Scientist: The target is a nitrogenase-associated protein from Pseudomonadota: MATVHFWGKPGCQTNIRQQAILRAAGHELILHDLLHEAWSPQRLLDFFIDLPVEAWFNMNAPKVKSGEISPDLFDTSSALKAMIAEPILIRRPLIEIGTVRLAGFDAARLETLIGLNGKTVPDTCSASVAGHGGQAK

The starting antibody Fv, numbered sequentially along each chain, is: VH: EVKLEESGGGLVQPGGSMKLSCVASRFSLLNVKINWVRQSPEKGLEWVAQIESIFGTIATHYAESVKGRFTISRDDSKSSVYLQMNNLRAEDTGIYYCTGGKIGNWGQGTLVTVSA VL: DIVMTQAAPSVPVTPGESVSISCRSSKSVLNYYRYIDLYWFLQRPGQSPQLLIYRAKFRNSGVPDRFSGSGSGTAFTLRISRVEAEDVGVYYCMQKLDDLGTFGAGTKLELK

Computed backbone of the complex, before any changes:
């Protein structure tokens, strides 16, 4: 059992499912609203430091989908400035467990760190289950 | 496909002025960082100037060797970034590149020659 | 300001071998936010520079995994495994501690 700080978007169904997985594994969640958090460049960078800059972005954000924001055109400082100005651009969820910071729901790493023994493999991983491409998220 | 094209280089006398253009195609200048980098045989690669625009906030930066002489600007309606170069010196001679992002997108360069 | 030194002006290599190119900064390039903003570029003959590595260790999109970067503090290395003929050119390191950075003088990779 661990205390998990979870920054997500209220009402996001993917984030809700991720929270349910963590609770079913016996962890205590502290939920935060990513869009209204008082982010600083350093706090965001603590989650992102081990990822390439383009992986910091929420690819479903409207400005990313429209092409107004092209993640591979950003360097570290410009990405942080953009994300502080418009937090919807930040990849969700951000997760903090003790001193560990994660960006995205990395189930393999969470299993190693704290356990997700509720079960994970939602085989029911998808409507595409008819076909194949399962995913463990 | 993102594309940057430089133009405006040429021969100029010491003390003269020149304006370089960088035209961006297939991406927006609204939220981007654009740099000018020059290259010469004597000094190699040098970062010259930078303009960044993020959600209406614009910041500019210059190398010490060009402060007060060079001005970077942009015109979003023309998808263009400019480098106005005044009081040119022989040491400003080189190929000038326009680059974007984490310096991963480079134009082909435009040659500036400052010679009497 | 920060001087970037590439001590070897050229490095000869046989195709298929691995090579390391060194870069040293005159002081730490760890910025205010505690990350290293160190870049590697390749300039092939007659071409513009091409970004290979940023933040010391991350490959730019499309760069083959035979290129890798490492280092910390003031010493940095670009490693090229299984060198190919297309890898010929001049390799530059660059630091970006502030808004504008500085480049090393370059190291030319030459096939024997």
């Amino acid at each position: 059992m661990a205390t998990v700080h979870f920054w997500g978007k209220p009402g996001c169904q993917t984030n809700i499912r991720q929270q349910a997985i963590l609770r079913a594994a016996g962890h205590e969640l502290i939920l935060h609203d990513l869009l209204h958090e008082a982010w600083s460049p350093q706090r965001l960078l603590d989650f992102f430091i081990d990822l390439p800059v383009e992986a910091w972005f929420n690819m479903n954000a409207p400005k990313v989908k429209s092409g107004e924001i092209s993640p591979d055109l950003f360097d570290t400082s410009s990405a942080l400035k953009a994300m502080i100005a418009e937090p919807i651009l930040i990849r969700r969820p951000l997760i903090e467990i003790g001193t560990v910071r994660l960006a995205g729901f990395d189930a393999a790493r969470l299993e190693t760190l704290i356990g997700l023994n509720g079960k994970t493999v939602p085989d029911t991983c998808s409507a595409s289950v008819a076909g194949h491409g399962g995913q463990a998220k | 496909e993102v594309k940057l094209e430089e133009s405006g280089g040429g021969l100029v006398q010491p003390g003269g002025s020149m304006k370089l253009s960088c035209v961006a195609s297939r991406f927006s200048l609204l939220n981007v960082k654009i740099n000018w980098v020059r290259q010469s045989p004597e000094k190699g690669l040098e970062w010259v100037a930078q303009i960044e625009s993020i959600f209406g906030t614009i910041a500019t930066h210059y190398a010490e060797s060009v402060k007060g002489r060079f001005t970077i600007s942009r015109d979003d309606s023309k998808s263009s970034v400019y480098l106005q170069m005044n009081n040119l010196r022989a040491e400003d001679t080189g190929i000038y590149y326009c680059t974007g992002g984490k310096i991963g997108n480079w134009g082909q360069g435009t040659l500036v020659t400052v010679s009497a | 300001d920060i001087v970037m030194t590439q001590a070897a002006p050229s490095v000869p290599v046989t195709p298929g071998e691995s090579v390391s190119i060194s870069c040293r900064s005159s002081k730490s390039v760890l910025n205010y936010y505690r990350y290293i903003d160190l870049y590697w570029f390749l300039q092939r003959p007659g071409q513009s520079p091409q970004l290979l590595i940023y933040r010391a260790k991350f490959r730019n999109s499309g760069v083959p995994d035979r290129f890798s970067g490492s280092g910390s503090g003031t010493a940095f290395t670009l490693r090229i495994s299984r060198v190919e003929a297309e890898d010929v050119g001049v390799y530059y390191c660059m630091q970006k501690l502030d808004d504008l950075g500085t480049f090393g003088a370059g190291t030319k990779l030459e096939l024997k």

Colleague: All structures and binding effects here are computed, and none has been tested experimentally.

Scientist: What does heavy-chain F55R/light-chain Y54W do?

Colleague: Predicted binding is greatly reduced. Heavy-chain F55 in CDR-H2 rests against a patch including target I69, A82, A85 and L89, while light-chain framework Y54 hydrogen-bonds to target E54 and the V53 backbone. Arginine may suit that nonpolar patch poorly, and tryptophan lacks the hydroxyl, but the variant cannot be placed reliably and neither edit can be singled out.

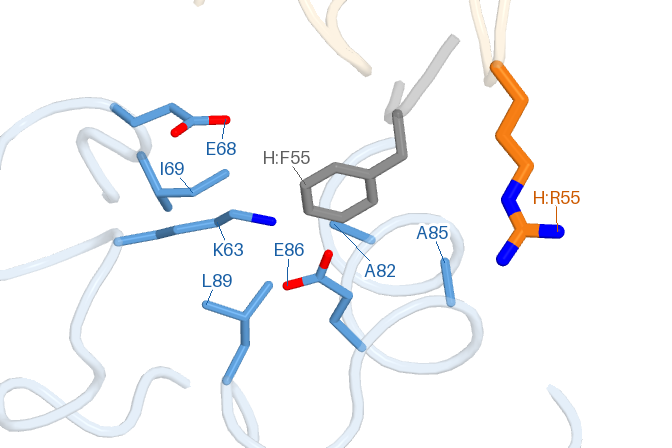
Heavy-chain F55R is overlaid on the earlier pose near target I69, A82 and L89, with the old side chain gray, the new orange and the target blue. Only one of the repeated predictions is pictured each time, with dashes for its possible hydrogen bonds; the description keeps to bonds found in a majority of the models.

Scientist: And light-chain Y35H in CDR-L1?

Colleague: It is predicted to weaken binding sharply. Tyrosine lies against target L45 and T76, whereas histidine keeps only L45. The smaller, more polar ring probably covers this surface less well.

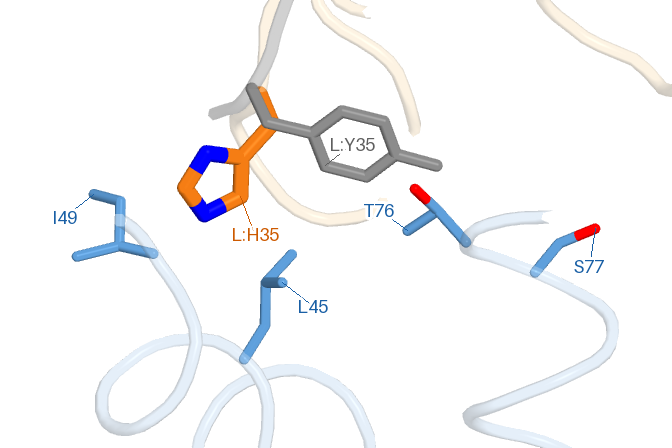
Light-chain Y35H is shown with target L45 and T76.

Scientist: What about light-chain Y32Q in the same loop?

Colleague: Predicted binding is essentially unchanged. Either side chain merely grazes target Q42, so the ring seems to contribute little. The starting design remains the parent sequence.

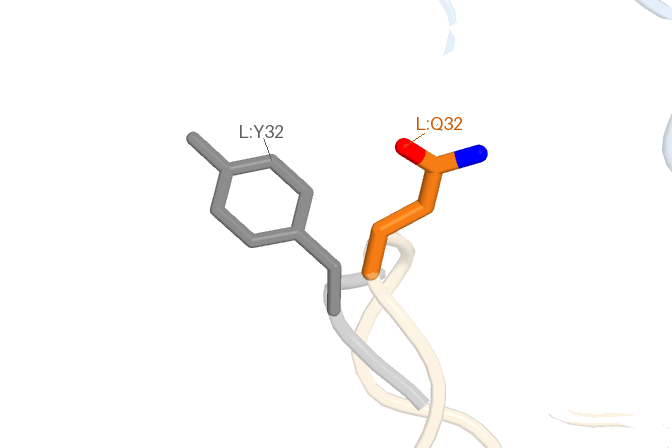
Light-chain Y32Q is shown with no target residue close enough to draw.

Scientist: How does heavy-chain N31G/light-chain Y54H fare?

Colleague: The pair is computed to be strongly unfavorable. Heavy-chain N31 in CDR-H1 hydrogen-bonds to target E68 and touches I69. Glycine removes that side chain, and histidine may be too short to reproduce the hydrogen bonds of light-chain Y54. The variant's binding geometry is uncertain, and either edit could be responsible.

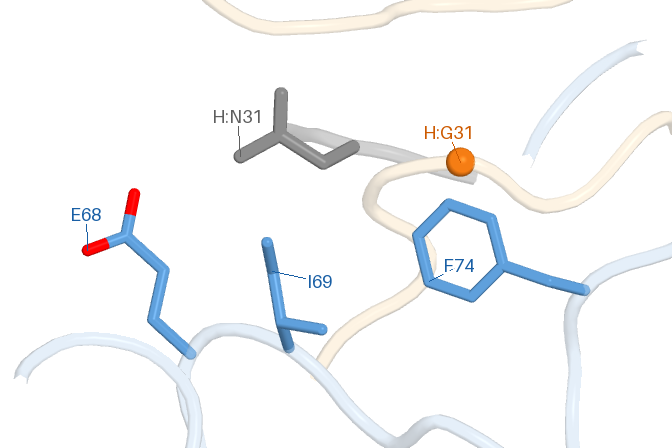
Heavy-chain N31G is shown with target E68, I69 and F74.

Scientist: What happens with light-chain R55K in CDR-L2?

Colleague: Predicted binding is improved, and this becomes the parent sequence. Arginine hydrogen-bonds to the backbone of target I49 and L51, lysine only to L51. Elsewhere, light-chain D99 gains a salt bridge to target K81, and light-chain F58 loses contact with target D50. The benefit may be indirect, since the local contacts don't explain it.

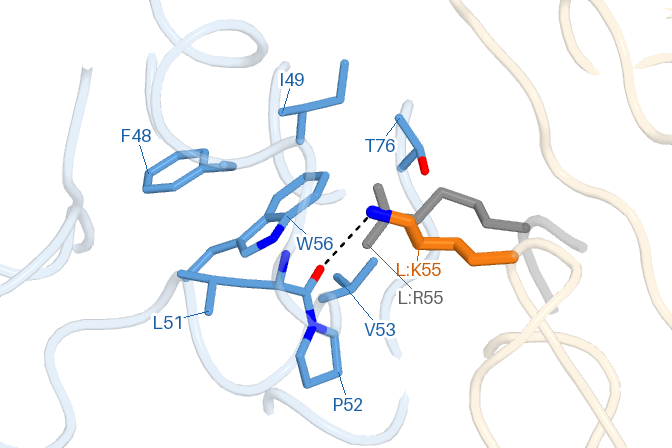
Light-chain R55K is shown with target I49, L51 and V53.

Scientist: And heavy-chain N31F?

Colleague: It is predicted to impair binding severely. The ring touches target K63, E68 and I69 but cannot supply asparagine's hydrogen bond to E68. Heavy-chain F55 also loses target I69, and the light-chain D99 salt bridge disappears, suggesting that the bulk disturbs the wider fit.

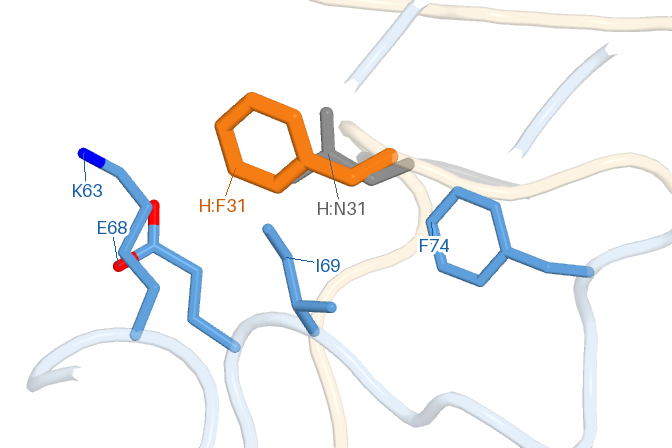
Heavy-chain N31F is shown with target K63, E68 and I69.

Scientist: What about the step combining heavy-chain K102R/light-chain Y33L?

Colleague: It is predicted to strengthen binding, and both edits enter the parent sequence. In CDR-H3, arginine keeps lysine's salt bridge to target E54 and hydrogen bond to the D72 backbone, and also bonds to the F74 backbone, plausibly because its broad guanidinium group donates in several directions.

In CDR-L1, the parent's Y33 only brushes target Q42 and L45, while leucine sits against P41 and Q42 with a backbone hydrogen bond to Q42. Light-chain Y54 also gains packing and a backbone hydrogen bond with target V53. Neither edit can be credited alone.

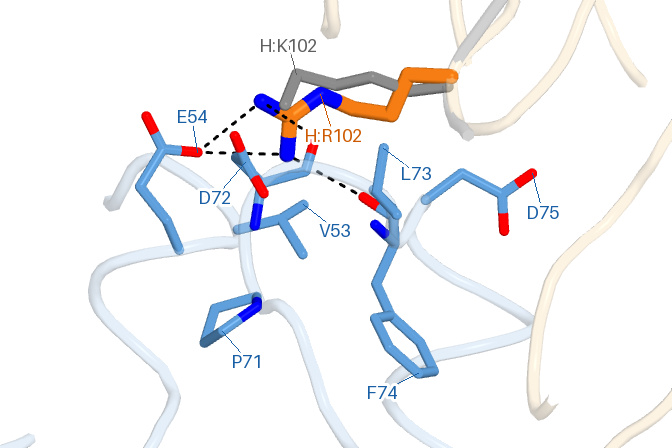
Heavy-chain K102R is shown with target E54, D72, F74 and D75.

Scientist: How does heavy-chain V32A in CDR-H1 compare?

Colleague: Predicted binding stays about the same, so valine is retained. Alanine gives up the contact with target L73, which appears dispensable at this position.

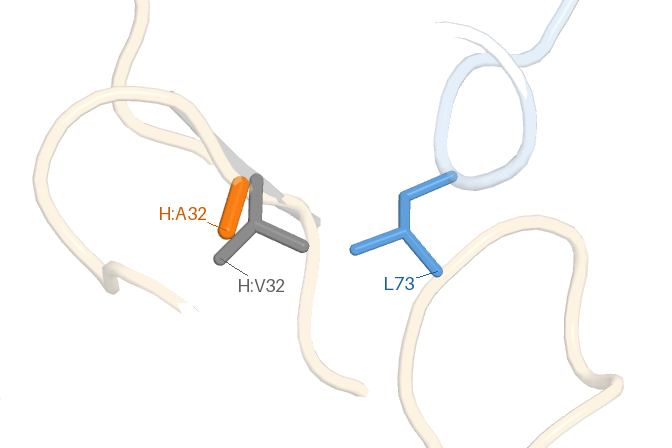
Heavy-chain V32A is shown with target L73.

Scientist: And nearby heavy-chain L30N?

Colleague: It is computed to be neutral and is not kept. Leucine only skims target E68, and asparagine makes no lasting contact, so there seems little to lose.

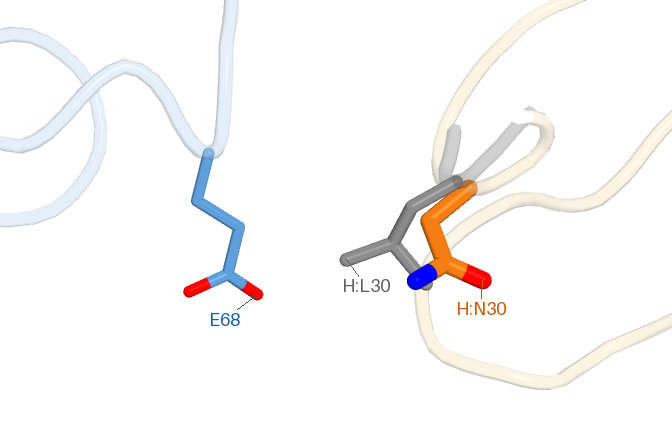
Heavy-chain L30N is shown with target E68.

Scientist: What does light-chain D37Y in CDR-L1 do?

Colleague: Predicted binding falls steeply. The aspartate sits near target D75, so removing a like charge might seem helpful. Yet the variant has no dependable modeled placement, perhaps because tyrosine is too large for the space.

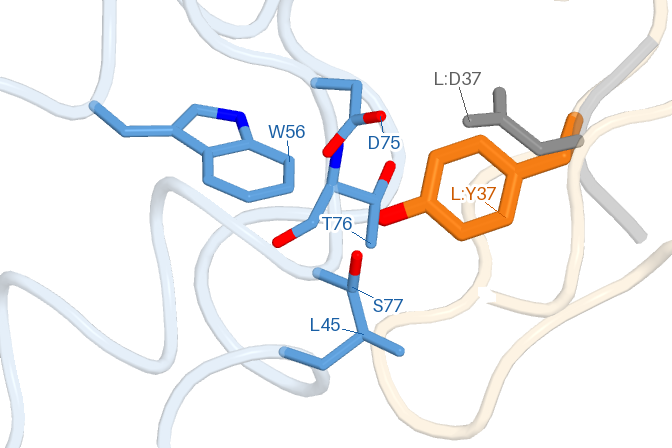
Light-chain D37Y is overlaid on the earlier pose near target D75, T76 and S77.

Scientist: And light-chain R34S in that loop?

Colleague: Predicted binding is effectively unchanged, and the parent sequence stands. Serine loses a marginal contact with target Q42. New contacts elsewhere, including a hydrogen bond from light-chain D37 to target T76, bring no evident net benefit.

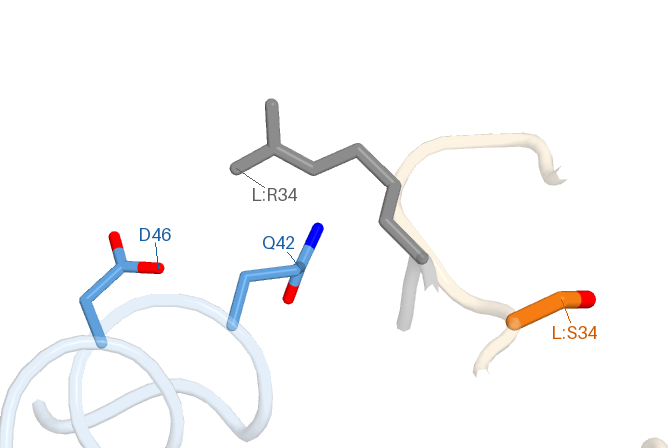
Light-chain R34S is shown with target Q42 and D46.

Scientist: How does heavy-chain F55Y fare?

Colleague: It is computed to be favorable and joins the parent sequence. The ring still lies against target A82, A85, E86 and L89, loses K63 and I69, and adds a hydrogen bond to E86. Other contacts shift too, with heavy-chain N31 reaching target F74. The likely advantage is a hydroxyl that serves the glutamate while the ring covers the nonpolar patch.

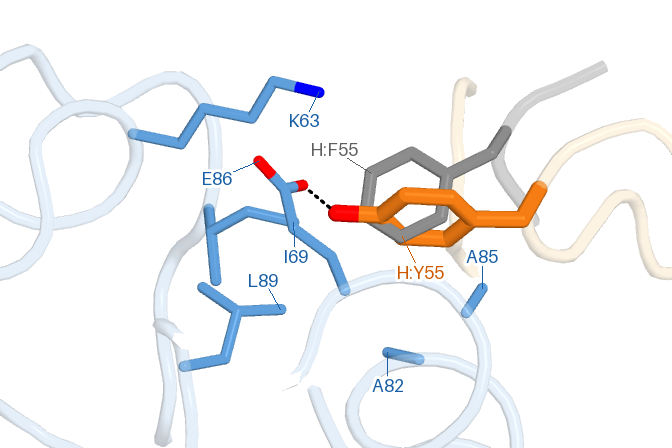
Heavy-chain F55Y is shown with target A82, A85, E86 and L89.

Scientist: What about light-chain V29L in CDR-L1?

Colleague: It is predicted to weaken binding greatly. Neither residue touches the target consistently, and light-chain K96 even gains a salt bridge to target D75, so the contacts don't explain the loss. Leucine might alter the loop's shape.

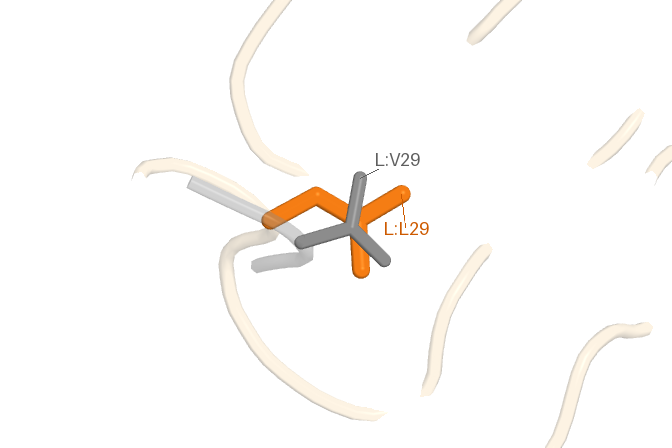
Light-chain V29L is shown with no target residue near enough to draw.

Scientist: And heavy-chain K33P in CDR-H1?

Colleague: Predicted binding is reduced. Lysine forms a salt bridge with target D75 and a hydrogen bond with S77, whereas proline just touches S78. Losing those polar interactions probably matters, and proline may also constrain the backbone.

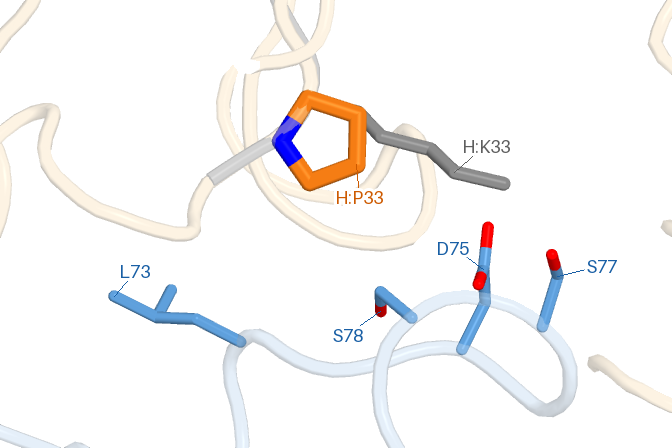
Heavy-chain K33P is shown with target D75, S77 and S78.

Scientist: Which design is best overall?

Colleague: The one carrying heavy-chain F55Y/K102R and light-chain Y33L/R55K, whose predicted binding is greatly improved over the start: VH: EVKLEESGGGLVQPGGSMKLSCVASRFSLLNVKINWVRQSPEKGLEWVAQIESIYGTIATHYAESVKGRFTISRDDSKSSVYLQMNNLRAEDTGIYYCTGGRIGNWGQGTLVTVSA VL: DIVMTQAAPSVPVTPGESVSISCRSSKSVLNYLRYIDLYWFLQRPGQSPQLLIYKAKFRNSGVPDRFSGSGSGTAFTLRISRVEAEDVGVYYCMQKLDDLGTFGAGTKLELK

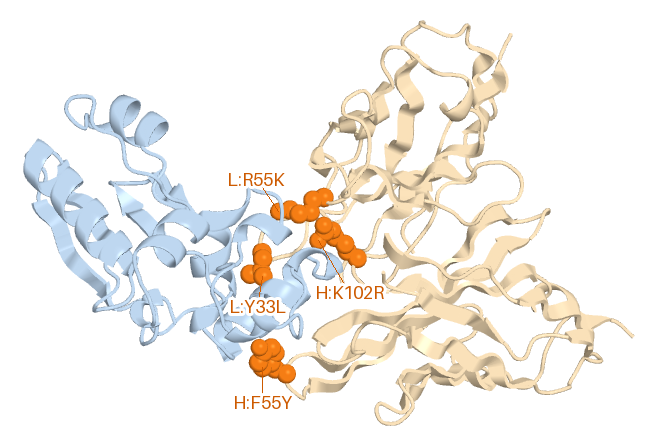
The final complex shows the target in pale blue and the binder in pale orange, with changed side chains as orange spheres.

Scientist: So what does this target want from a binder?

Colleague: The predictions favor positive, hydrogen-bonding side chains facing its acidic residues, with heavy-chain K33 at target D75 and heavy-chain R102 at target E54 and nearby backbone, though that arginine is only assessed together with light-chain L33. They also favor tyrosines: heavy-chain Y55 on the patch around target A85 and E86, light-chain Y35 against target L45 and T76, and probably light-chain Y54 beside target V53 and E54. Lysine is preferred to arginine at light-chain 55.

They argue against large rings at heavy-chain 31 and light-chain 37, proline at heavy-chain 33, histidine at light-chain 35, and leucine at light-chain 29, even though that position makes no steady contact with the target.